A minibinder against an archaeal tRNA-guanine transglycosylase-like protein

The target is an archaeal protein containing a tRNA-guanine(15) transglycosylase-like domain. Its site is formed mainly by helices and loops, with aromatic side chains set among charged ones. All structures and binding effects here are predicted by computation, and none is measured.

Target sequence: MVNIKTKHGTIKTPALIPVVAASYGIWDKWIAQEYPAPWDLSQGVILSLYHILQYSYKERIEEEGIHSVLHTDRPVYIDSGGFQYMKKGIELDPIDVLRHEEKMGCDIGITFDYPILPDMEEKERKRRLENSIKSANLMLKEKKTDMQLYGAIHGSNPDEITGYLDQLKKGFSGYGIGSLVPRKNQIHHLVDIIHHVRQETDSPLHCFGITGFPALFALSYLGVDTFDSWTYVVAAAYKEFVHPATLVRVKNIKHQDSLPACDCSICEQFTHKDMIRADSESEIILALHNLNIFLREMAAIREAAGENNLGDYIRKRARKANKRVQTAFEVAERRKSQKRLSLT

Starting binder, 94 residues: MSEIDKKVKEILEKNGVREDAKLSIKLLFKAKENGIIKDDLDEKIDILVEYVKSDKEKRKKLASRLLDKIYNNLKGDDEEVDEFKDQFFYYFFR

Computed backbone of the complex, before any changes:
């Protein structure tokens, strides 16, 4: 694991980089500084270019820069929006994506990519991998600012990952591994792919779209540097409270007498009543509590890694959390310790 | 073309929606086929189609209603249910 140095500070790794989407919550009130924002809690945030370009803030962001608009001096990632554009059937010019990212002044831009899906037809899947490689190499060649550029990488199996990486030009500041869409046996798939990627490169490695604590524990053990996740928002949209001890998403909280005890910065200011209303303010308060628990767990993992105690720490913490977290760690632990016996 | 793919195509054409609903509707049909969703899909699909066609303000109410219709009645063990919830949210909201 490597720390991520930027012009706007250093991210200590492993780190959770919360996704911020203009389509969610109280974006206008965050920009007006009327509510605590995710970037006030985390070491950095990631936004999607797809969402930025759809909202009236794009001109302001390009004129003033993303840090000025968010009122933050911390690192900012801009994701190309490849998954959102795939859902729309839209393919952008990679150079236009690059110029938007550079003009907006993010610390880390991601190459425009063509994500793949588990059940995608083979011909289409290969076309998308080829176009993703071409896009990444073109953007690297045409980069004109000191923005760090991460190559988005994809593959359904280790051999495709190797082939993909072999075709990327040198010079990327790091890599973002995508196409980790949730699927049956997701944790085994994540572990196999991520373990392989970490064997292929020591560069900064970002994982897109992580859905919860099981993956965060398992992939931190495998050496992922940064993750993005929208799960703190997802849980809040369902009125689910992340339990500080067990890490389960406590359901039906408006029908409960109280919440589990929590001393995070949000729970110091807000109570059960503040999290159960059917309005955007209540939803974001709950989301920020959920985010605090994710960030606290990541901070503890970082401390254990710095003390060369990561495996023992995660094993103990996972047992005290819940079975899903424990199972995910066991999959990662087994994969990392696996040796192949030669029969000759 | 699978029967699910055919049904999804017909729904998209009938309602004048395109790619942005395709993955979510396909996932609903797969969940029904696998027994994760036992009840009828018609209302869920209607809400999802209306969501895609709606402005930002209407989308908030439709999203809450859709999630209630889908998630409160899921069947299966906790792992199967959680995998479906994660996948649907990934396709629908991300």
């Amino acid at each position: 694991m490597v720390n991520i140095k930027t012009k706007h500070g250093t991210i200590k790794t492993p780190a959770l980089i919360p996704v911020v989407a203009a389509s969610y919550g109280i974006w206008d009130k965050w920009i007006a500084q009327e509510y605590p924002a995710p970037w006030d809690l985390s070491q950095g945030v990631i936004l999607s270019l797809y969402h930025i370009l759809q909202y009236s803030y794009k001109e302001r962001i390009e004129e003033e820069g993303i840090h000025s608009v968010l009122h933050t001096d911390r690192p900012v990632y801009i994701d190309s929006g490849g998954f959102q554009y795939m859902k729309k059937g839209i393919e952008l010019d990679p150079i236009d994506v690059l110029r938007h990212e550079e003009k907006m002044g993010c610390d880390i831009g991601i190459t425009f990519d063509y994500p793949i899906l588990p059940d995608m037809e083979e011909k289409e899947r290969k076309r998308r991998l080829e176009n993703s490689i071409k896009s990444a190499n073109l953007m690297l060649k045409e980069k004109k600012t000191d923005m760090q550029l991460y190559g988005a990488i994809h593959g359904s199996n280790p051999d495709e990952i190797t082939g993909y990486l072999d075709q990327l030009k040198k010079g990327f500041s790091g890599y973002g591994i995508g196409s980790l869409v949730p699927r049956k046996n997701q944790i085994h798939h994540l572990v196999d792919i991520i373990h392989h990627v970490r064997q292929e490169t020591d560069s900064p490695l970002h994982c897109f779209g992580i859905t919860g604590f099981p993956a965060l524990f398992a992939l931190s053990y495998l050496g992922v540097d940064t993750f993005d996740s929208w799960t703190y928002v997802v849980a809040a949209a369902y009125k689910e409270f992340v339990h500080p001890a067990t890490l389960v998403r406590v359901k039906n909280i408006k029908h409960q007498d109280s919440l589990p005890a929590c001393d995070c910065s949000i729970c110091e200011q807000f109570t059960h009543k503040d999290m159960i209303r059917a309005d955007s303010e209540s939803e974001i308060i709950l989301a920020l509590h959920n985010l605090n628990i994710f960030l606290r767990e990541m901070a503890a993992i970082r401390e254990a890694a710095g003390e060369n105690n990561l495996g023992d720490y995660i094993r103990k913490r996972a047992r005290k959390a819940n079975k899903r977290v424990q199972t995910a760690f066991e999959v990662a632990e087994r994969r990392k310790s696996q040796k192949r016996l030669s029969l000759t | 073309m699978s029967e699910i793919d055919k049904k999804v195509k017909e729904i998209l054409e009938k309602n004048g929606v395109r790619e942005d609903a395709k993955l979510s509707i396909k996932l609903l049909f797969k969940a029904k086929e696998n027994g994760i969703i036992k009840d009828d899909l018609d209302e869920k699909i209607d809400i999802l189609v209306e969501y895609v066609k709606s402005d930002k303000e209407k989308r908030k109410k439709l999203a809450s209603r859709l999630l209630d219709k889908i998630y409160n009645n899921l069947k299966g063990d906790d792992e199967e249910v959680d995998e479906f919830k994660d996948q649907f949210f990934y396709y629908f909201f991300r």

The binder initially lays its fifth helix across target Phe83, Pro182, Trp230 and Tyr238, with help from helices 2 and 4. Every substitution is in the binder, and each mutant is made from and compared with the current lead, at first the starting design.

1. Asp86Met/Tyr91Trp replaces an aspartate resting on target Pro182 and a tyrosine against target Phe83 and Val181. The calculation disfavors the pair. Both new side chains reach more of the target, but binder Tyr90 loses its hold on target Phe83 and Val181, so the added bulk may displace a neighbor.

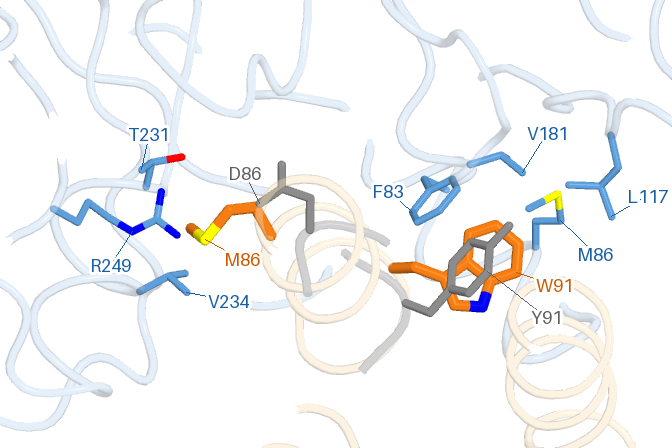
Asp86Met/Tyr91Trp near target Phe83, Leu117, Val234 and Arg249, with old side chains gray, new ones orange and target residues blue. Here and below, any dashes link polar atoms that lie close in one sampled model; only those that persist from model to model count as bonds in the text.

2. Asp82Gln/Asp86Thr removes acids that pair with target Arg324 and touch target Pro182, respectively. This mutant ranks worse. Thr86 settles against target Thr211, while Gln82 only grazes the target and forms no salt bridge. Losing negative charge near basic target residues is a plausible cost.

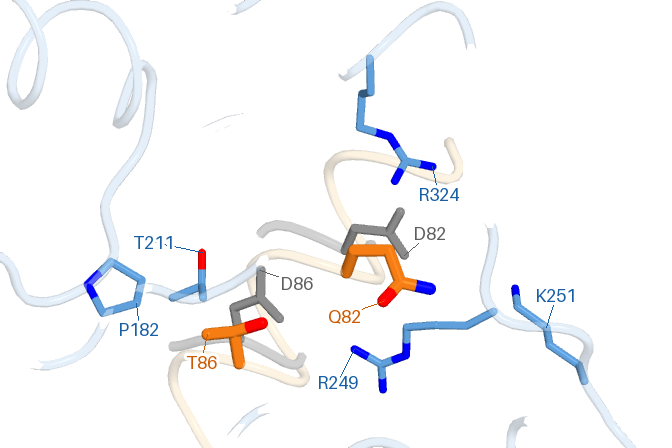
Asp82Gln/Asp86Thr with target Pro182, Thr211, Arg249 and Arg324.

3. Glu19Ile/Glu83Lys changes a loop glutamate lying against target Lys88 and a helical one skimming target Lys184 and Asn185. The result is a worse ranking. Ile19 shifts to target Lys87, and the binder's new lysine brushes target Arg183. Both acids faced basic surroundings, which probably suit these replacements less well.

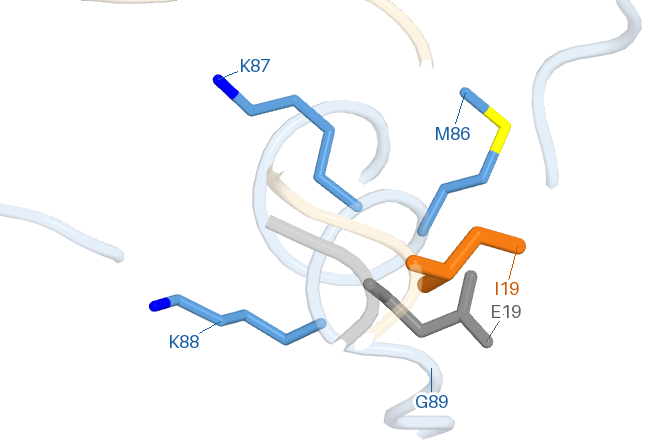
Glu19Ile beside target Met86, Lys87 and Lys88.

4. Lys85Gln alters a lysine that pairs with target Glu240 but also lies close to target Lys251. The ranking is essentially unchanged, and the starting design remains the current lead. Gln85 hydrogen-bonds to Lys251; that bond and the relieved repulsion may offset the lost salt bridge.

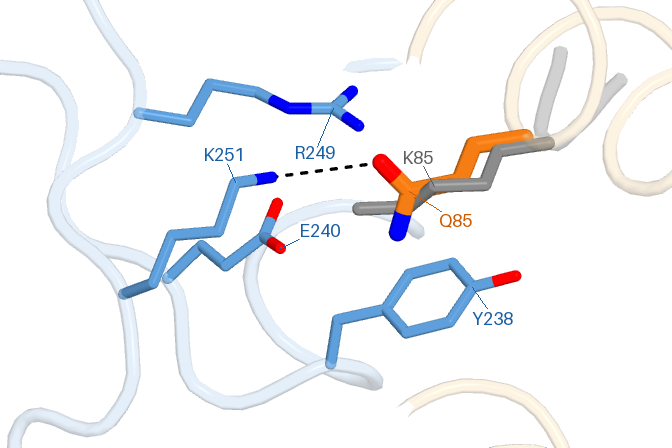
Lys85Gln among target Tyr238, Glu240, Arg249 and Lys251.

5. Arg94Ile replaces the terminal residue, which lies on target Phe83, pairs with target Asp228 and hydrogen-bonds through its backbone to target Gln84. The calculation is indifferent, and the substitution is not kept. Ile94 retains the backbone bond and touches target Trp230, which binder Phe93 leaves. The salt bridge seems replaceable.

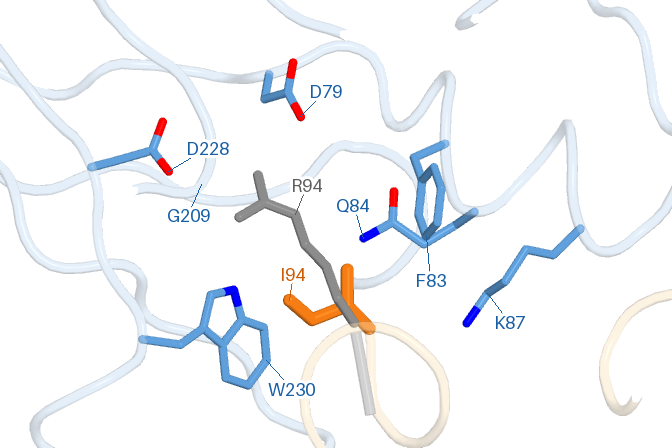
Arg94Ile with target Phe83, Gln84, Asp228 and Trp230.

6. Leu67Ile/Tyr90Ile changes a leucine on target Tyr238 and a tyrosine spanning target Phe83, Val181, Pro182 and Gly209. It ranks about level, leaving the current lead in place. Ile67 still meets Tyr238, whereas Ile90 keeps only Phe83, suggesting that the tyrosine's wider reach adds little.

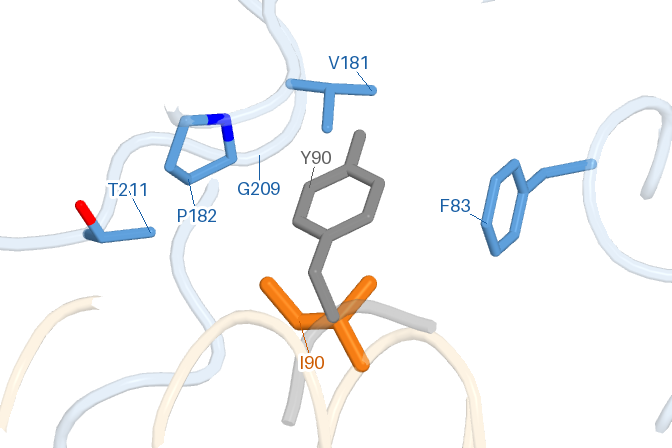
Tyr90Ile near target Phe83, Val181, Pro182 and Gly209.

7. Arg94Tyr returns to the terminal arginine and its contacts with target Phe83, Gln84 and Asp228. This substitution is favored by the calculation and enters the current lead. Tyr94 nestles among target Val19, His51, Gln84 and Trp230, with a backbone hydrogen bond to His51. A broad ring probably fills this partly aromatic pocket better than arginine or the smaller isoleucine.

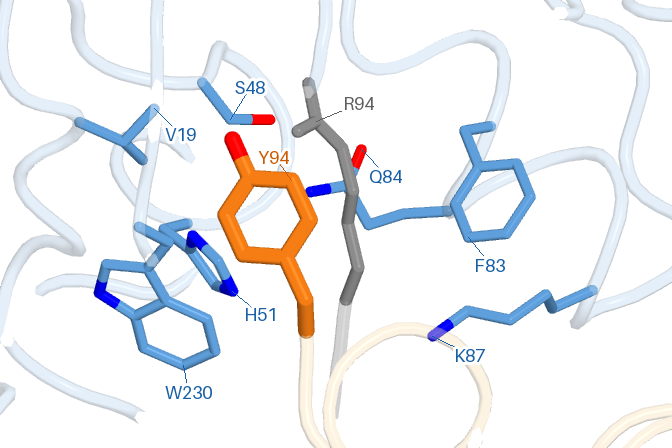
Arg94Tyr with target Val19, His51, Gln84 and Trp230.

8. Glu80Asp/Tyr91Arg shortens an acid with no persistent target contact and replaces the ring against target Phe83 and Val181. The mutant ranks far worse. Asp80 remains out of contact, while Arg91 keeps the backbone bond to target Lys87 but loses the packing. Putting a charge on this nonpolar patch is the likelier cause, although neither change is tested alone.

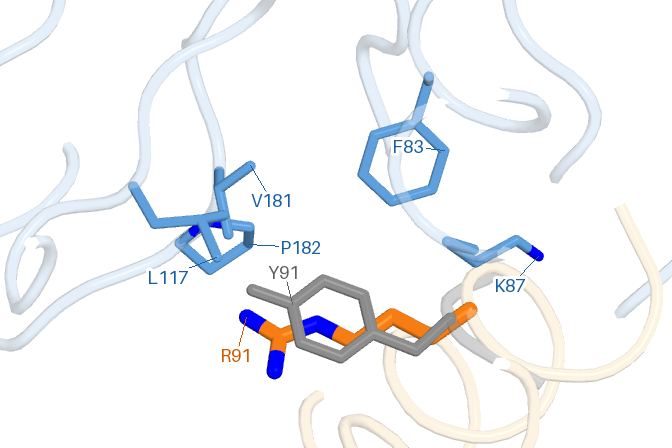
Tyr91Arg beside target Phe83, Lys87 and Val181.

9. Lys60Leu/Asp86Pro replaces a lysine grazing target Ser280 and an aspartate that now touches target Thr211 and pairs with target Arg249. The calculation strongly disfavors it. No reliable binding pose emerges, so new contacts cannot be assigned. Proline lacks the amide hydrogen a helix needs and may distort helix 5.

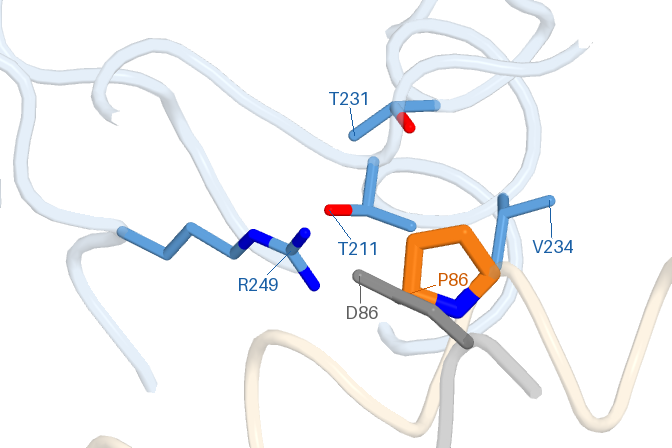
Asp86Pro with target Thr211, Val234 and Arg249.

10. Ser64Asp/Glu83Asp changes a serine without a lasting target contact and a glutamate skimming target Pro182, Arg183 and Gln186. The pair ranks far better and becomes the current lead. Asp83 takes over the salt bridge to target Arg324 from binder Asp82. Binder Lys60 pairs with target Glu283, and binder Leu67 reaches target Ala237. Helix 4 may be better seated, but Asp64 itself approaches the like-charged Glu283, and the contacts only partly explain so large a gain.

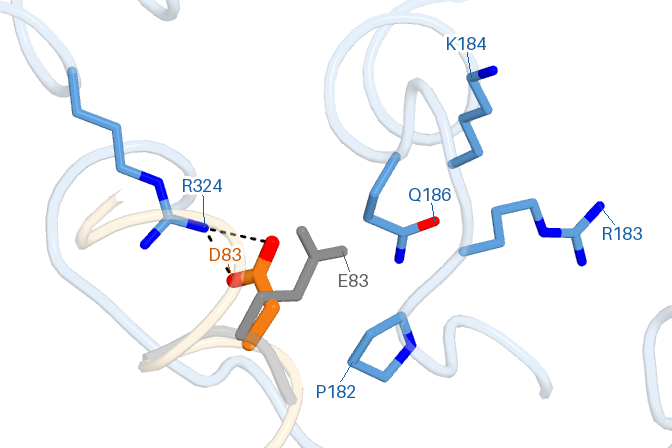
Glu83Asp near target Pro182, Arg183, Gln186 and Arg324.

11. Phe89Met/Phe93Tyr alters rings that both lie against target Tyr24 and Trp230. Phe89 also covers target Val234, Ala237 and Tyr238, and the Phe93 backbone bonds to target Ser23. The ranking falls. Met89 misses Tyr24 and Ala237, while Tyr93 keeps its packing but loses the bond. Either could loosen the fit on this hydrophobic surface.

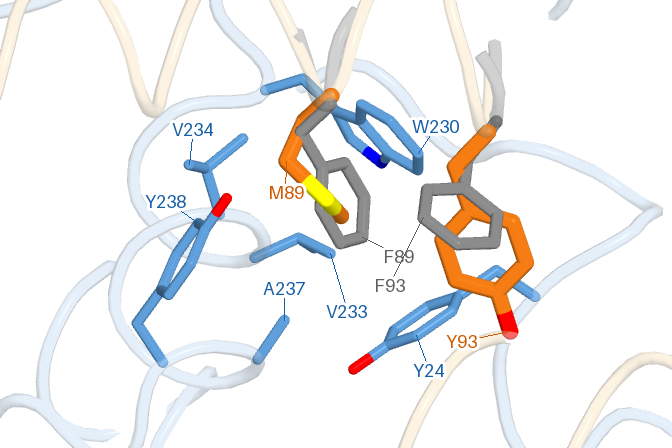
Phe89Met/Phe93Tyr against target Tyr24, Trp230, Val234 and Tyr238.

12. Lys30Arg/Tyr71Thr changes a lysine paired with target Asp119 and a tyrosine leaning on target Tyr238. The calculation favors this mutant, and both substitutions join the current lead. Arg30 keeps the salt bridge and Thr71 still meets Tyr238. With such similar contacts, the source of the gain is unclear.

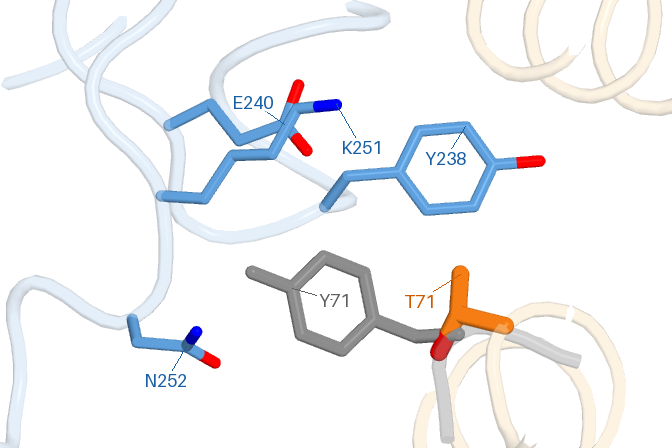
Tyr71Thr with target Tyr238, Glu240, Lys251 and Asn252.

13. Phe93Met removes the ring against target Tyr24 and Trp230, at the position whose backbone bonds to target Ser23. It ranks far worse. Met93 touches both aromatics, but the Ser23 bond disappears, as does a hydrogen bond from binder Lys60 to Tyr24. A flexible chain probably braces this region less well than a flat, rigid ring.

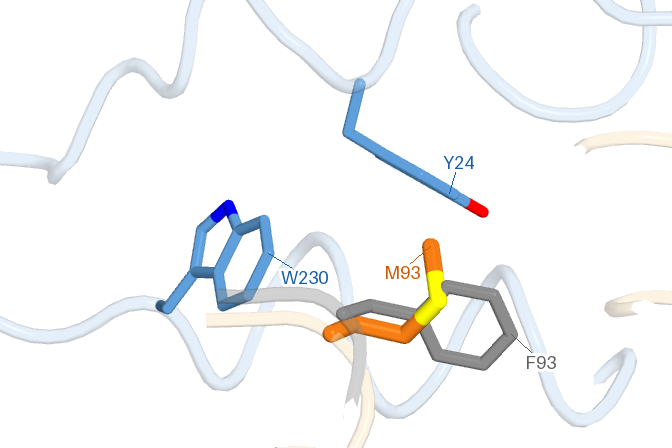
Phe93Met beside target Tyr24 and Trp230.

14. Phe88Leu shrinks a residue that only brushes target Tyr238. The substitution is strongly disfavored by the calculation. Leu88 makes the same marginal contact, so direct packing does not explain the drop. Binder Asp78 loses its salt bridge to target Lys251, and the phenylalanine may support the binder's own fold.

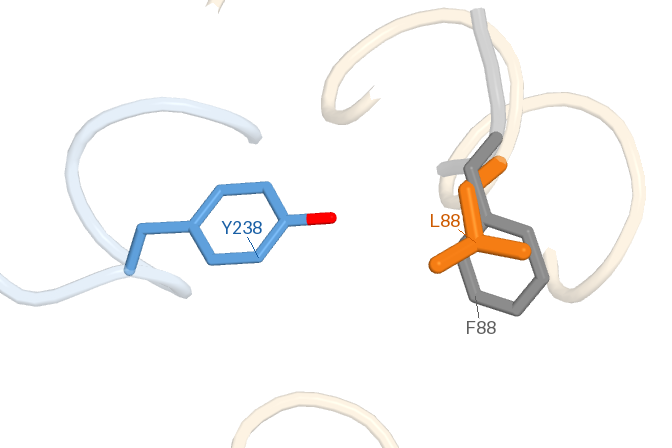
Phe88Leu near target Tyr238.

15. Thr71Tyr/Tyr91Trp enlarges a threonine on target Tyr238 and a tyrosine on target Phe83. This combination ranks worse, despite wider contact. Tyr71 hydrogen-bonds to target Asn252, and Trp91 spreads onto target Met86, Lys87, Leu117 and Val181. However, binder Leu23 leaves Leu117, suggesting that tryptophan again crowds a neighbor. The restored Tyr71 may also contribute.

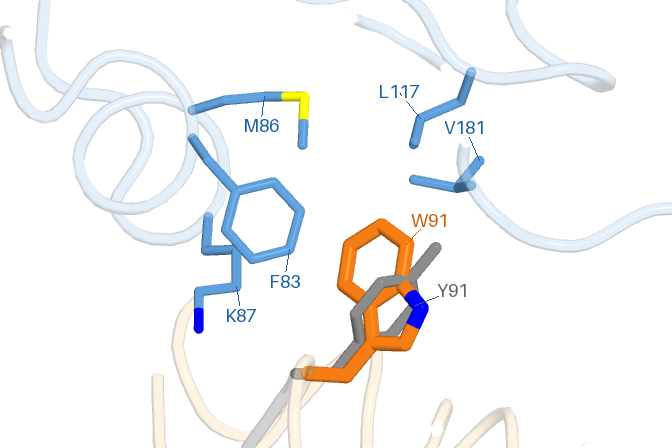
Tyr91Trp among target Phe83, Met86, Lys87, Leu117 and Val181.

16. Lys26Arg/Phe93Tyr changes another lysine paired with target Asp119, together with the phenylalanine against target Tyr24 and Trp230. The calculation disfavors the mutant. Arg26 scarcely reaches Asp119, and Tyr93 again lacks the backbone bond to target Ser23. The added hydroxyl may shift the ring's seating, though the lost salt bridge could matter as much.

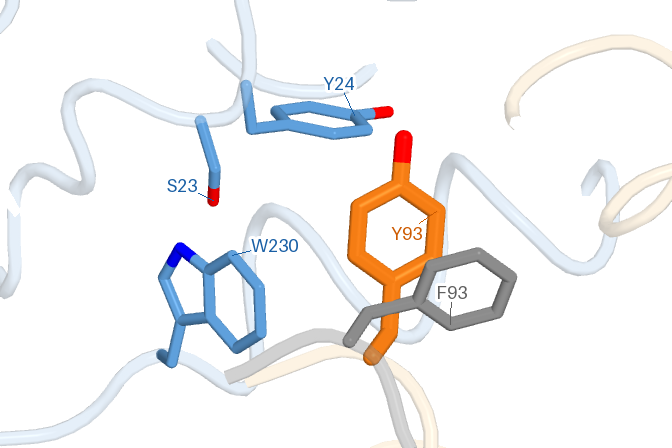
Phe93Tyr with target Ser23, Tyr24 and Trp230.

17. Lys85Asn shortens the lysine that pairs with target Glu240, lies near target Arg249 and Lys251, and now packs against and backbone-bonds to target Tyr238. It ranks worse. Asn85 holds Tyr238 but loses the salt bridge. Glutamine was tolerated in the starting design, so asparagine may be too short to find a compensating partner, or less suited to the helix.

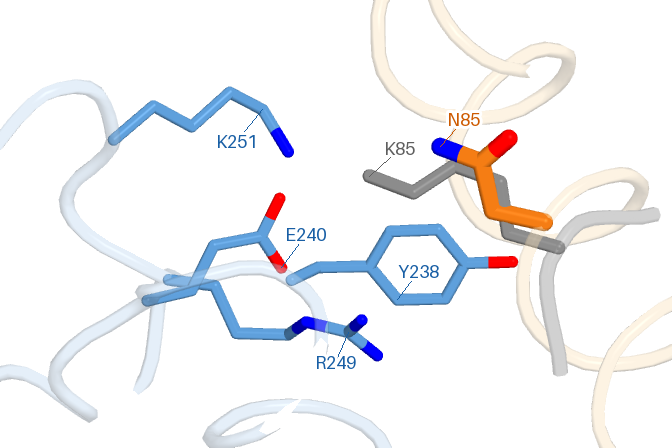
Lys85Asn among target Tyr238, Glu240, Arg249 and Lys251.

The best design overall is mutant 12, carrying Lys30Arg/Ser64Asp/Tyr71Thr/Glu83Asp/Arg94Tyr. It ranks far better than the start, and its interface is predicted with confidence.

Final sequence: MSEIDKKVKEILEKNGVREDAKLSIKLLFRAKENGIIKDDLDEKIDILVEYVKSDKEKRKKLADRLLDKITNNLKGDDEEVDDFKDQFFYYFFY

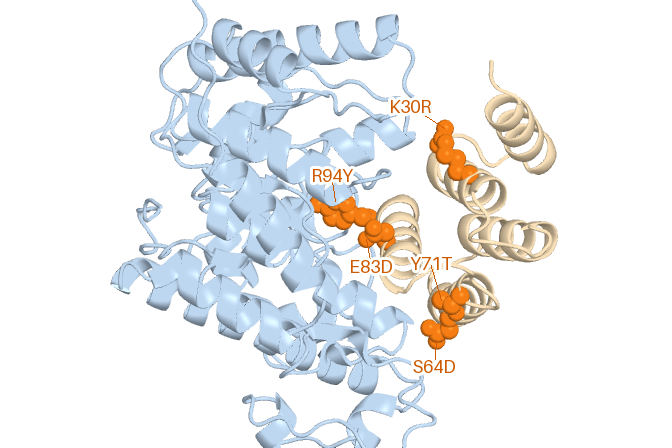
The final complex, with the target pale blue, the binder pale orange and side chains that differ from the start as orange spheres.

For this target, the predictions favor an aromatic face at the binder's C-terminal end. Binder Phe89 and Phe93 cover target Tyr24 and Trp230, binder Tyr91 lies on target Phe83, and binder Tyr94 fills the pocket by target His51. The clearest single-substitution evidence supports Tyr94, Phe93 and the largely noncontacting Phe88. Binder positions 67 and 90 appear to accept isoleucine, and a small threonine suffices at 71.

Around this core, the predictions favor complementary charges: binder Lys26 and Arg30 at target Asp119, binder Lys60 at target Glu283, binder Lys85 at target Glu240, and binder acids at 20, 78, 82 and 86 facing target Lys88, Lys251 and Arg249. Aspartates at binder 64 and 83 are favored as a pair, although the Asp83 salt bridge is absent from the final model.

The calculations argue against leucine at binder 88, methionine at 93 and asparagine at 85. On evidence from paired substitutions only, they also discourage tryptophan or arginine at 91, tyrosine at 93, proline within helix 5 and removing acids that face the target's basic residues.